Substitutions in a minibinder against a NUDIX hydrolase

The target is a NUDIX hydrolase from Oscillospiraceae.

Target sequence: MLEKFVENEYVKLSSKYNKSARVKSIVLNFNSEKYFYDFKKTLETNRRGEVGFLLKRKNGKYVVIRSKKYPKTAFRIPTGGIDFDESAIDALYREVKEELGIKFEIDNFHGLLEYTIYYKDEVIKFYSYFFVINEISGQLIKDATQDEITDYKEIDYDELITLSKTLSEIEGGWRDWALFRLELIKFFIEE

Starting binder sequence: MKLTAAEREAETLAYLKKHFPGVDFSRYSVRVSPSGTRQGLFDRDGNLINQLPRDKGFMDLPPEKQARILAFVREAIDAVEAEEAA

All structures and binding effects described here are computed predictions, not experimental measurements.

The first mutant is I69W. The binder's Ile69, on its second helix, packs against a target loop at Phe84 and Asp85. As I read the prediction, I69W is a loss for binding. No reliable bound arrangement emerges, perhaps because the large indole ring does not fit this spot. The starting design is kept.

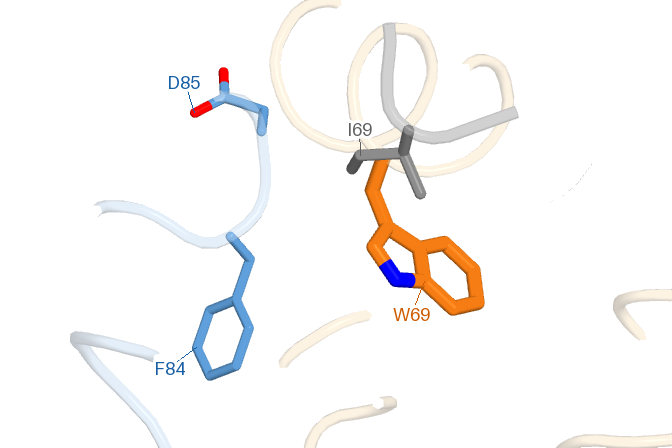
I69W beside target Phe84 and Asp85, with the old side chain in gray, the new one in orange and target residues in blue. In every panel, a dashed line is a polar contact in that particular model; the text goes by what most predictions agree on, which may be fewer bonds.

Next comes I49Q/R68Y. Binder Ile49, on the third strand, rests against target Lys4, while helical Arg68 packs on target Asp85 and hydrogen-bonds to its backbone. The pair loosens the predicted grip and leaves the placement uncertain. Giving up a positive charge beside an acidic loop could be costly, but either substitution may be responsible.

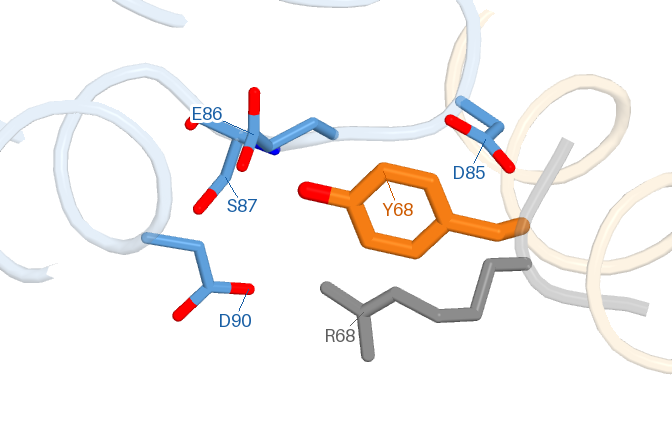
R68Y with target Asp85, Glu86, Ser87 and Asp90.

In R38K/F72Y, one substitution replaces the binder's loop residue Arg38, which forms a salt bridge with target Glu3, bonds to the Lys125 backbone and touches Tyr127. The other replaces helical Phe72, which lies across target Asp85, Glu86 and Ser87. This mutant is expected to bind more weakly than the best design so far. Both changes look conservative, yet the model cannot dock it with confidence, so the cause stays open.

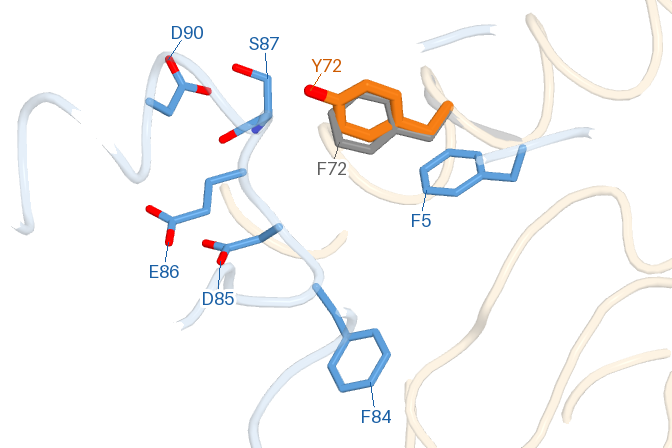
F72Y laid onto the earlier design's pose, near target Phe5 and Phe84 through Ser87.

I69V shortens the binder side chain that meets target Phe84 and Asp85. On this prediction, it would make binding weaker, again with no dependable pose. Since both a larger and a smaller residue fare worse, the site probably calls for something close to isoleucine's size and shape.

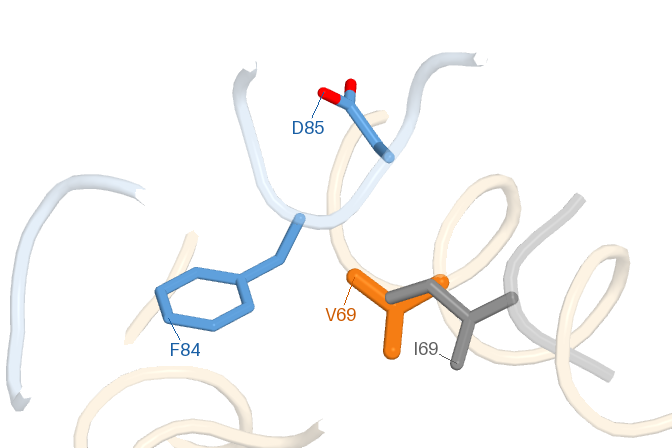
I69V next to target Phe84 and Asp85.

F72L swaps the binder's aromatic ring over target Asp85, Glu86 and Ser87 for a branched aliphatic group. Against the best design so far, predicted binding is about equivalent. Leu72 reaches only Asp85, and binder Ile49 stops packing on target Lys4. The ring's wider coverage apparently adds little, though the substitution is not adopted.

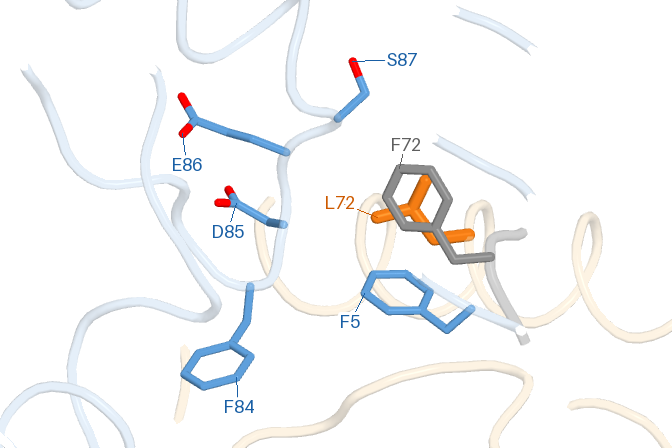
F72L with target Phe5 and Phe84 through Ser87.

L48H/R68Y alters the binder's loop residue Leu48, which packs on target Glu3 and pairs backbones with Lys4, along with Arg68, the partner of target Asp85. With both in place, the binder plausibly binds worse in the model, which finds no convincing complex. Two weaker mutants now share R68Y, casting suspicion on it, but neither tests it alone.

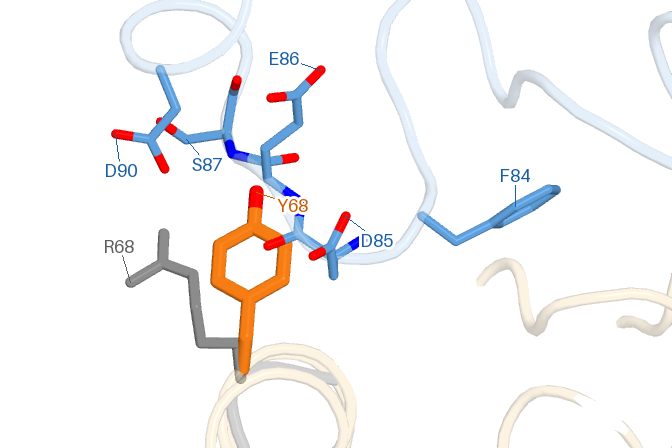
R68Y laid onto the earlier design's pose, near target Phe84 through Ser87 and Asp90.

F72R puts a positive charge where binder Phe72 covers target Asp85, Glu86 and Ser87. To my eye, the predicted effect on binding is negligible. Arg72 still packs on the two acidic residues but comes close to target Arg48, so attraction and repulsion may roughly cancel. Phenylalanine stays.

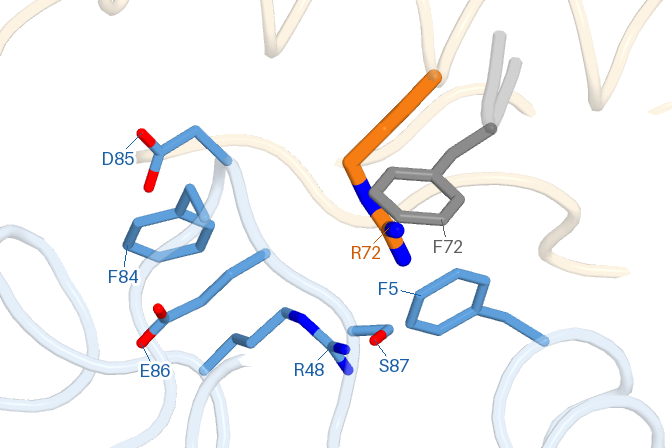
F72R among target Phe5, Arg48 and Phe84 through Ser87.

The binder is next altered by L48K/R54H. Its Leu48 contacts target Glu3 and Lys4, and its Arg54, in a loop, makes a salt bridge with target Glu44. The modelled grip stays about as it was. Lys48 adds a salt bridge to Glu3, plus packing and a backbone bond with target Phe5, and binder Gln51 bonds to the backbone of target Arg48. His54, however, has no lasting contact. Gains and losses may offset each other, and the starting design remains the reference.

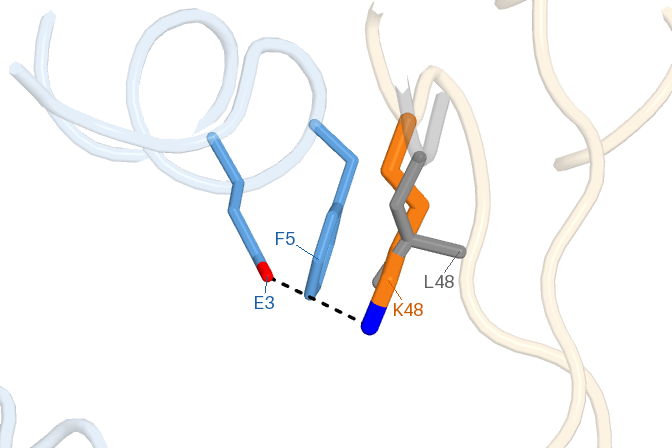
L48K with target Glu3 and Phe5.

R38K/A79Y changes binder Arg38, which engages target Glu3, Lys125 and Tyr127, and Ala79, a second-helix residue that only grazes target Asn8. This mutant is predicted to bind far more strongly and becomes the best design so far. Tyr79 lies along a target helix at Lys4, Glu7 and Asn8, hydrogen-bonding to Glu7, while Lys38 now packs on target Glu44.

The whole binder also shifts. Its Asn47 reaches target Met1, Ile49 pairs backbones with Phe5, and Asn50 bonds to Glu3, while Gln51 leaves Phe5. Covering an underused surface with a ring that can also hydrogen-bond is an appealing explanation, but the credit belongs to the pair.

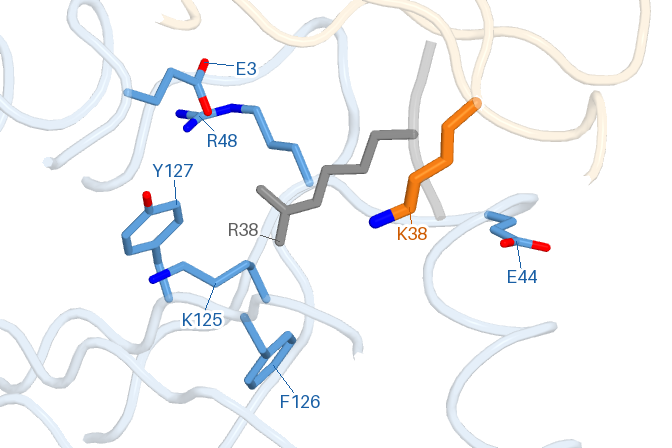
R38K with target Glu3, Glu44, Arg48 and Lys125 through Tyr127.

On this new background comes Q51L. Binder Gln51, on the third strand, bonds through its backbone to target Glu3 and packs on Phe84. On this prediction, leucine would make binding much weaker. Leu51 settles against target Phe5 and Arg48, and new contacts form elsewhere, including a salt bridge from binder Asp43 to target Lys4. But the recently gained links from binder Asn47, Ile49 and Asn50 disappear. A nonpolar residue here seems to disturb how the strand meets the start of the target chain.

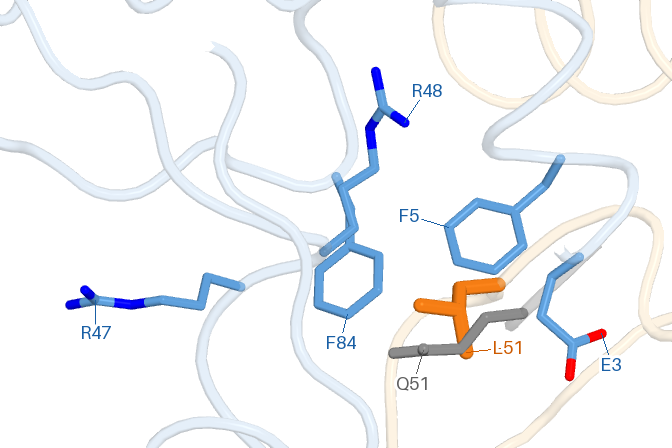
Q51L with target Glu3, Phe5, Arg47, Arg48 and Phe84.

Q51P/Y79A replaces the same glutamine, next to target Glu3 and Phe84, and removes the binder's tyrosine from target Lys4, Glu7 and Asn8. Predicted binding is far worse than for the best design so far. The binder moves, Pro51 packs on target Phe5, Arg48 and Phe84, and Ala79 holds nothing steadily. Binder Thr37 and Lys38 leave target Glu44 for Ile124 and Glu3, respectively. This fits an anchoring role for Tyr79, although the proline prevents a clean test.

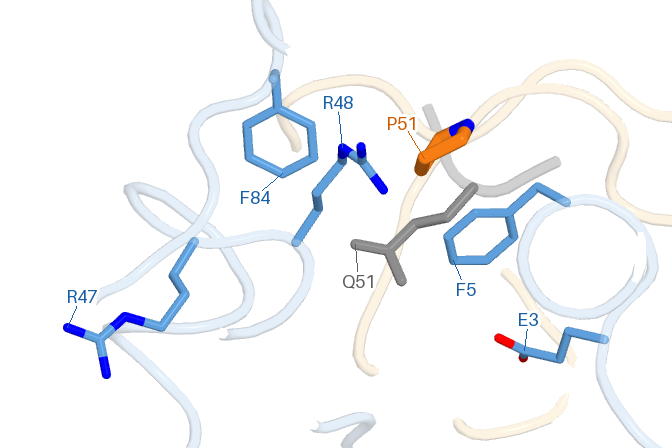
Q51P with target Glu3, Phe5, Arg47, Arg48 and Phe84.

N50I changes a binder strand residue that hydrogen-bonds to target Glu3 and packs on Phe5. With isoleucine in place, the binder is predicted to bind better, and this mutant becomes the best design so far. Ile50 gives up the hydrogen bond and keeps the Phe5 contact. A hydrophobic neighbor probably suits that ring better than an amide does, and isoleucine's preference for strands may help too.

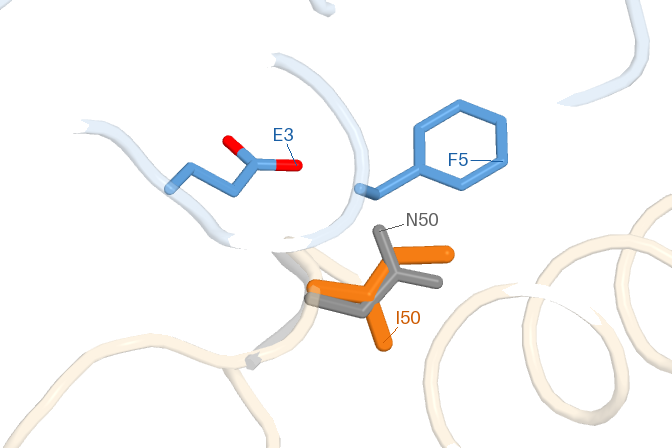
N50I beside target Glu3 and Phe5.

L48M places a more flexible chain where binder Leu48 packs on target Glu3 and pairs backbones with Lys4. The way I see the model's result, binding is essentially unaffected. Met48 keeps both interactions, while binder Thr37 picks up target Lys40 and binder Lys38 bonds to the Lys125 backbone. Main-chain pairing may matter more here than the exact side chain. Leucine is retained.

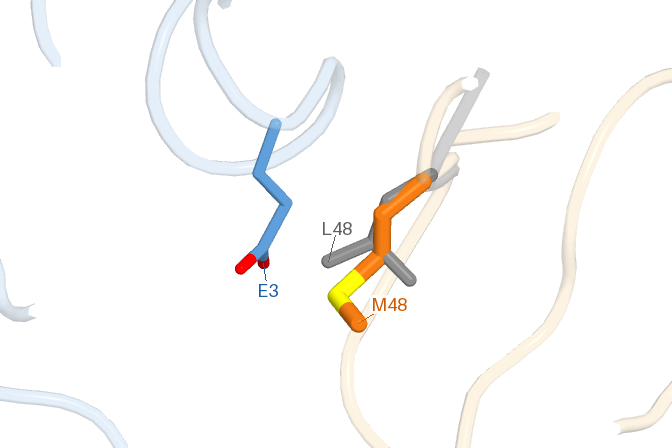
L48M beside target Glu3.

F72W/E75R alters neighboring turns of the binder's second helix. Phe72 now touches target Phe5 as well as Asp85, Glu86 and Ser87, and Glu75 forms a salt bridge with target Lys12. The predicted grip is greatly loosened, and no trustworthy pose remains. Tryptophan may crowd the site, and arginine would face a like charge in Lys12, but the two effects cannot be separated.

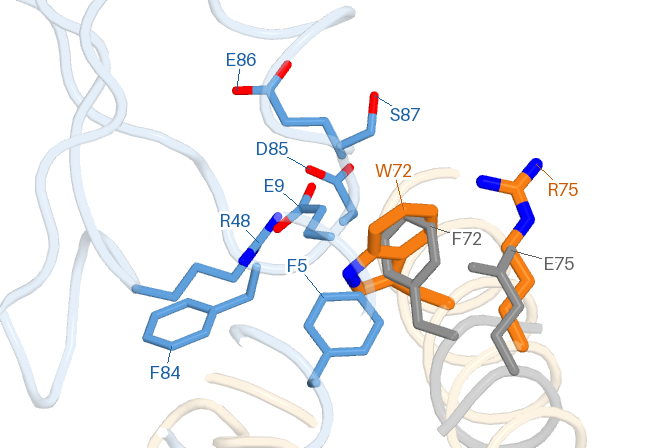
F72W/E75R with target Phe5, Glu9, Arg48 and Phe84 through Ser87.

D55A/F72R trims the binder's loop residue Asp55, which touches target Thr45, and replaces Phe72 between target Phe5 and the acidic loop. The mutant is expected to bind on par with the best design so far, and is not carried forward. Ala55 loses its contact. Arg72 packs on Phe5, Asp85 and Glu86 and bonds to the Glu86 backbone, again near target Arg48, while binder Glu75 gains a contact with Phe5. Arginine once more looks tolerated, and the Thr45 contact seems dispensable in this combination.

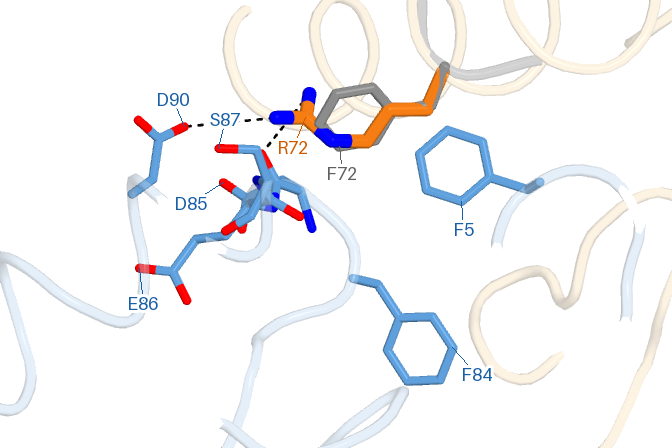
F72R with target Phe5, Phe84 through Ser87 and Asp90.

A76F enlarges a small residue on the binder's second helix that sits against target Phe5. On this prediction, it would make binding far weaker. The model no longer settles on a bound arrangement. Alanine already reaches the target here, so a phenyl ring likely has no room.

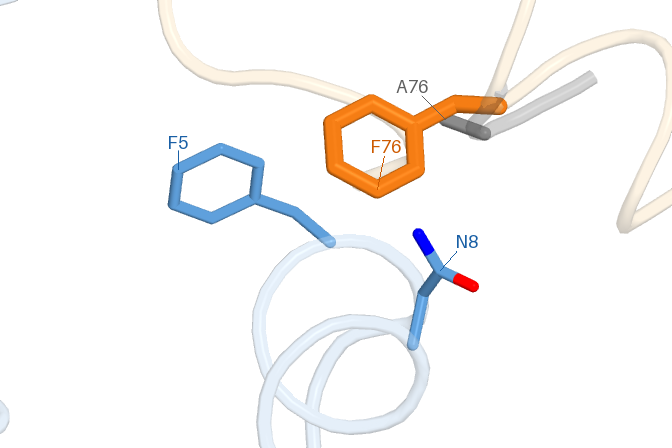
A76F near target Phe5 and Asn8.

Q51P now appears alone. In the current design, binder Gln51 packs on target Glu3, bonds to it through both backbone and side chain, and also bonds to the backbone of target Arg48. Compared with that design, predicted binding is worse. Pro51 touches only target Phe84, and added packing by binder Ser35 and Thr37 does not make up the difference. Proline has neither a backbone NH nor a polar side chain, so, like leucine, it presumably cannot sustain glutamine's network.

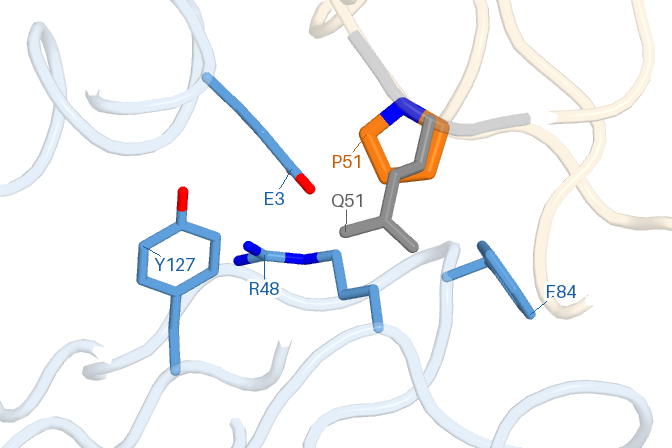
Q51P with target Glu3, Arg48, Phe84 and Tyr127.

I49M/L52I changes two residues on the binder's third strand. Ile49 packs on target Lys4 and pairs backbones with Lys4 and Phe5, while Leu52 just brushes target Phe84. With these substitutions, the model suggests weaker binding. Met49 keeps the packing but pairs only with Phe5, and Ile52 makes no persistent contact. Binder Glu75 gains target Phe5, but binder Gln51 loses its bond to target Arg48. Either substitution could be unsettling the strand.

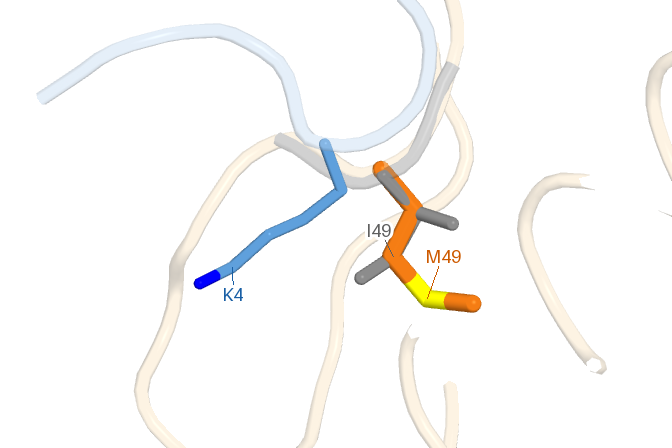
I49M beside target Lys4.

The best design overall carries R38K/N50I/A79Y. It is predicted to bind far better than the starting design, with a confidently modelled interface.

Final binder sequence: MKLTAAEREAETLAYLKKHFPGVDFSRYSVRVSPSGTKQGLFDRDGNLIIQLPRDKGFMDLPPEKQARILAFVREAIDYVEAEEAA

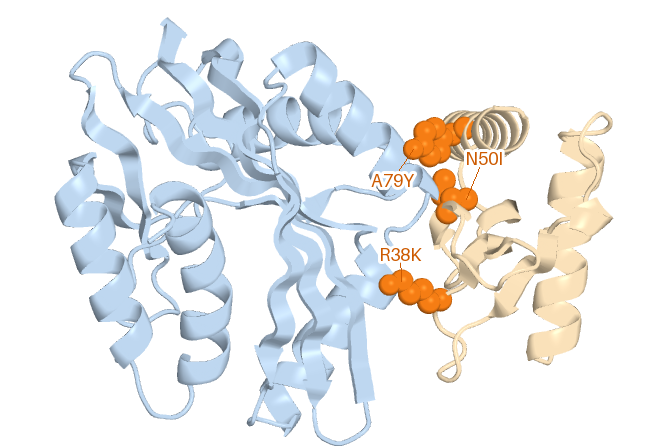
The final complex, with the target in pale blue, the binder in pale orange and side chains that differ from the start as orange spheres.

The predictions favor a binder that holds the start of the target chain with a strand and the nearby surfaces with a helix. Along the strand, they favor backbone pairing from binder positions 48 and 49 to target Lys4 and Phe5, hydrophobic Ile50 against Phe5, and polar Gln51 bonding to target Glu3 and Arg48. On the helix, they favor isoleucine at 69 against target Phe84, a small residue at 76 against Phe5, and tyrosine at 79 along Lys4, Glu7 and Asn8, though that tyrosine's gain comes together with Lys38. The best design also matches charges, with binder Arg68 facing target Asp85, and binder Glu75 and Glu83 facing target Lys12 and Lys4.

Binder positions 48 and 72 allow some variety, with methionine accepted at the first and leucine or arginine at the second. The predictions disfavor resizing Ile69, adding bulk at 76, and placing leucine or proline at 51. Tyrosine at 68, tyrosine or tryptophan at 72, arginine at 75 and replacements for Ile49 also deserve caution, although each appears only alongside another substitution.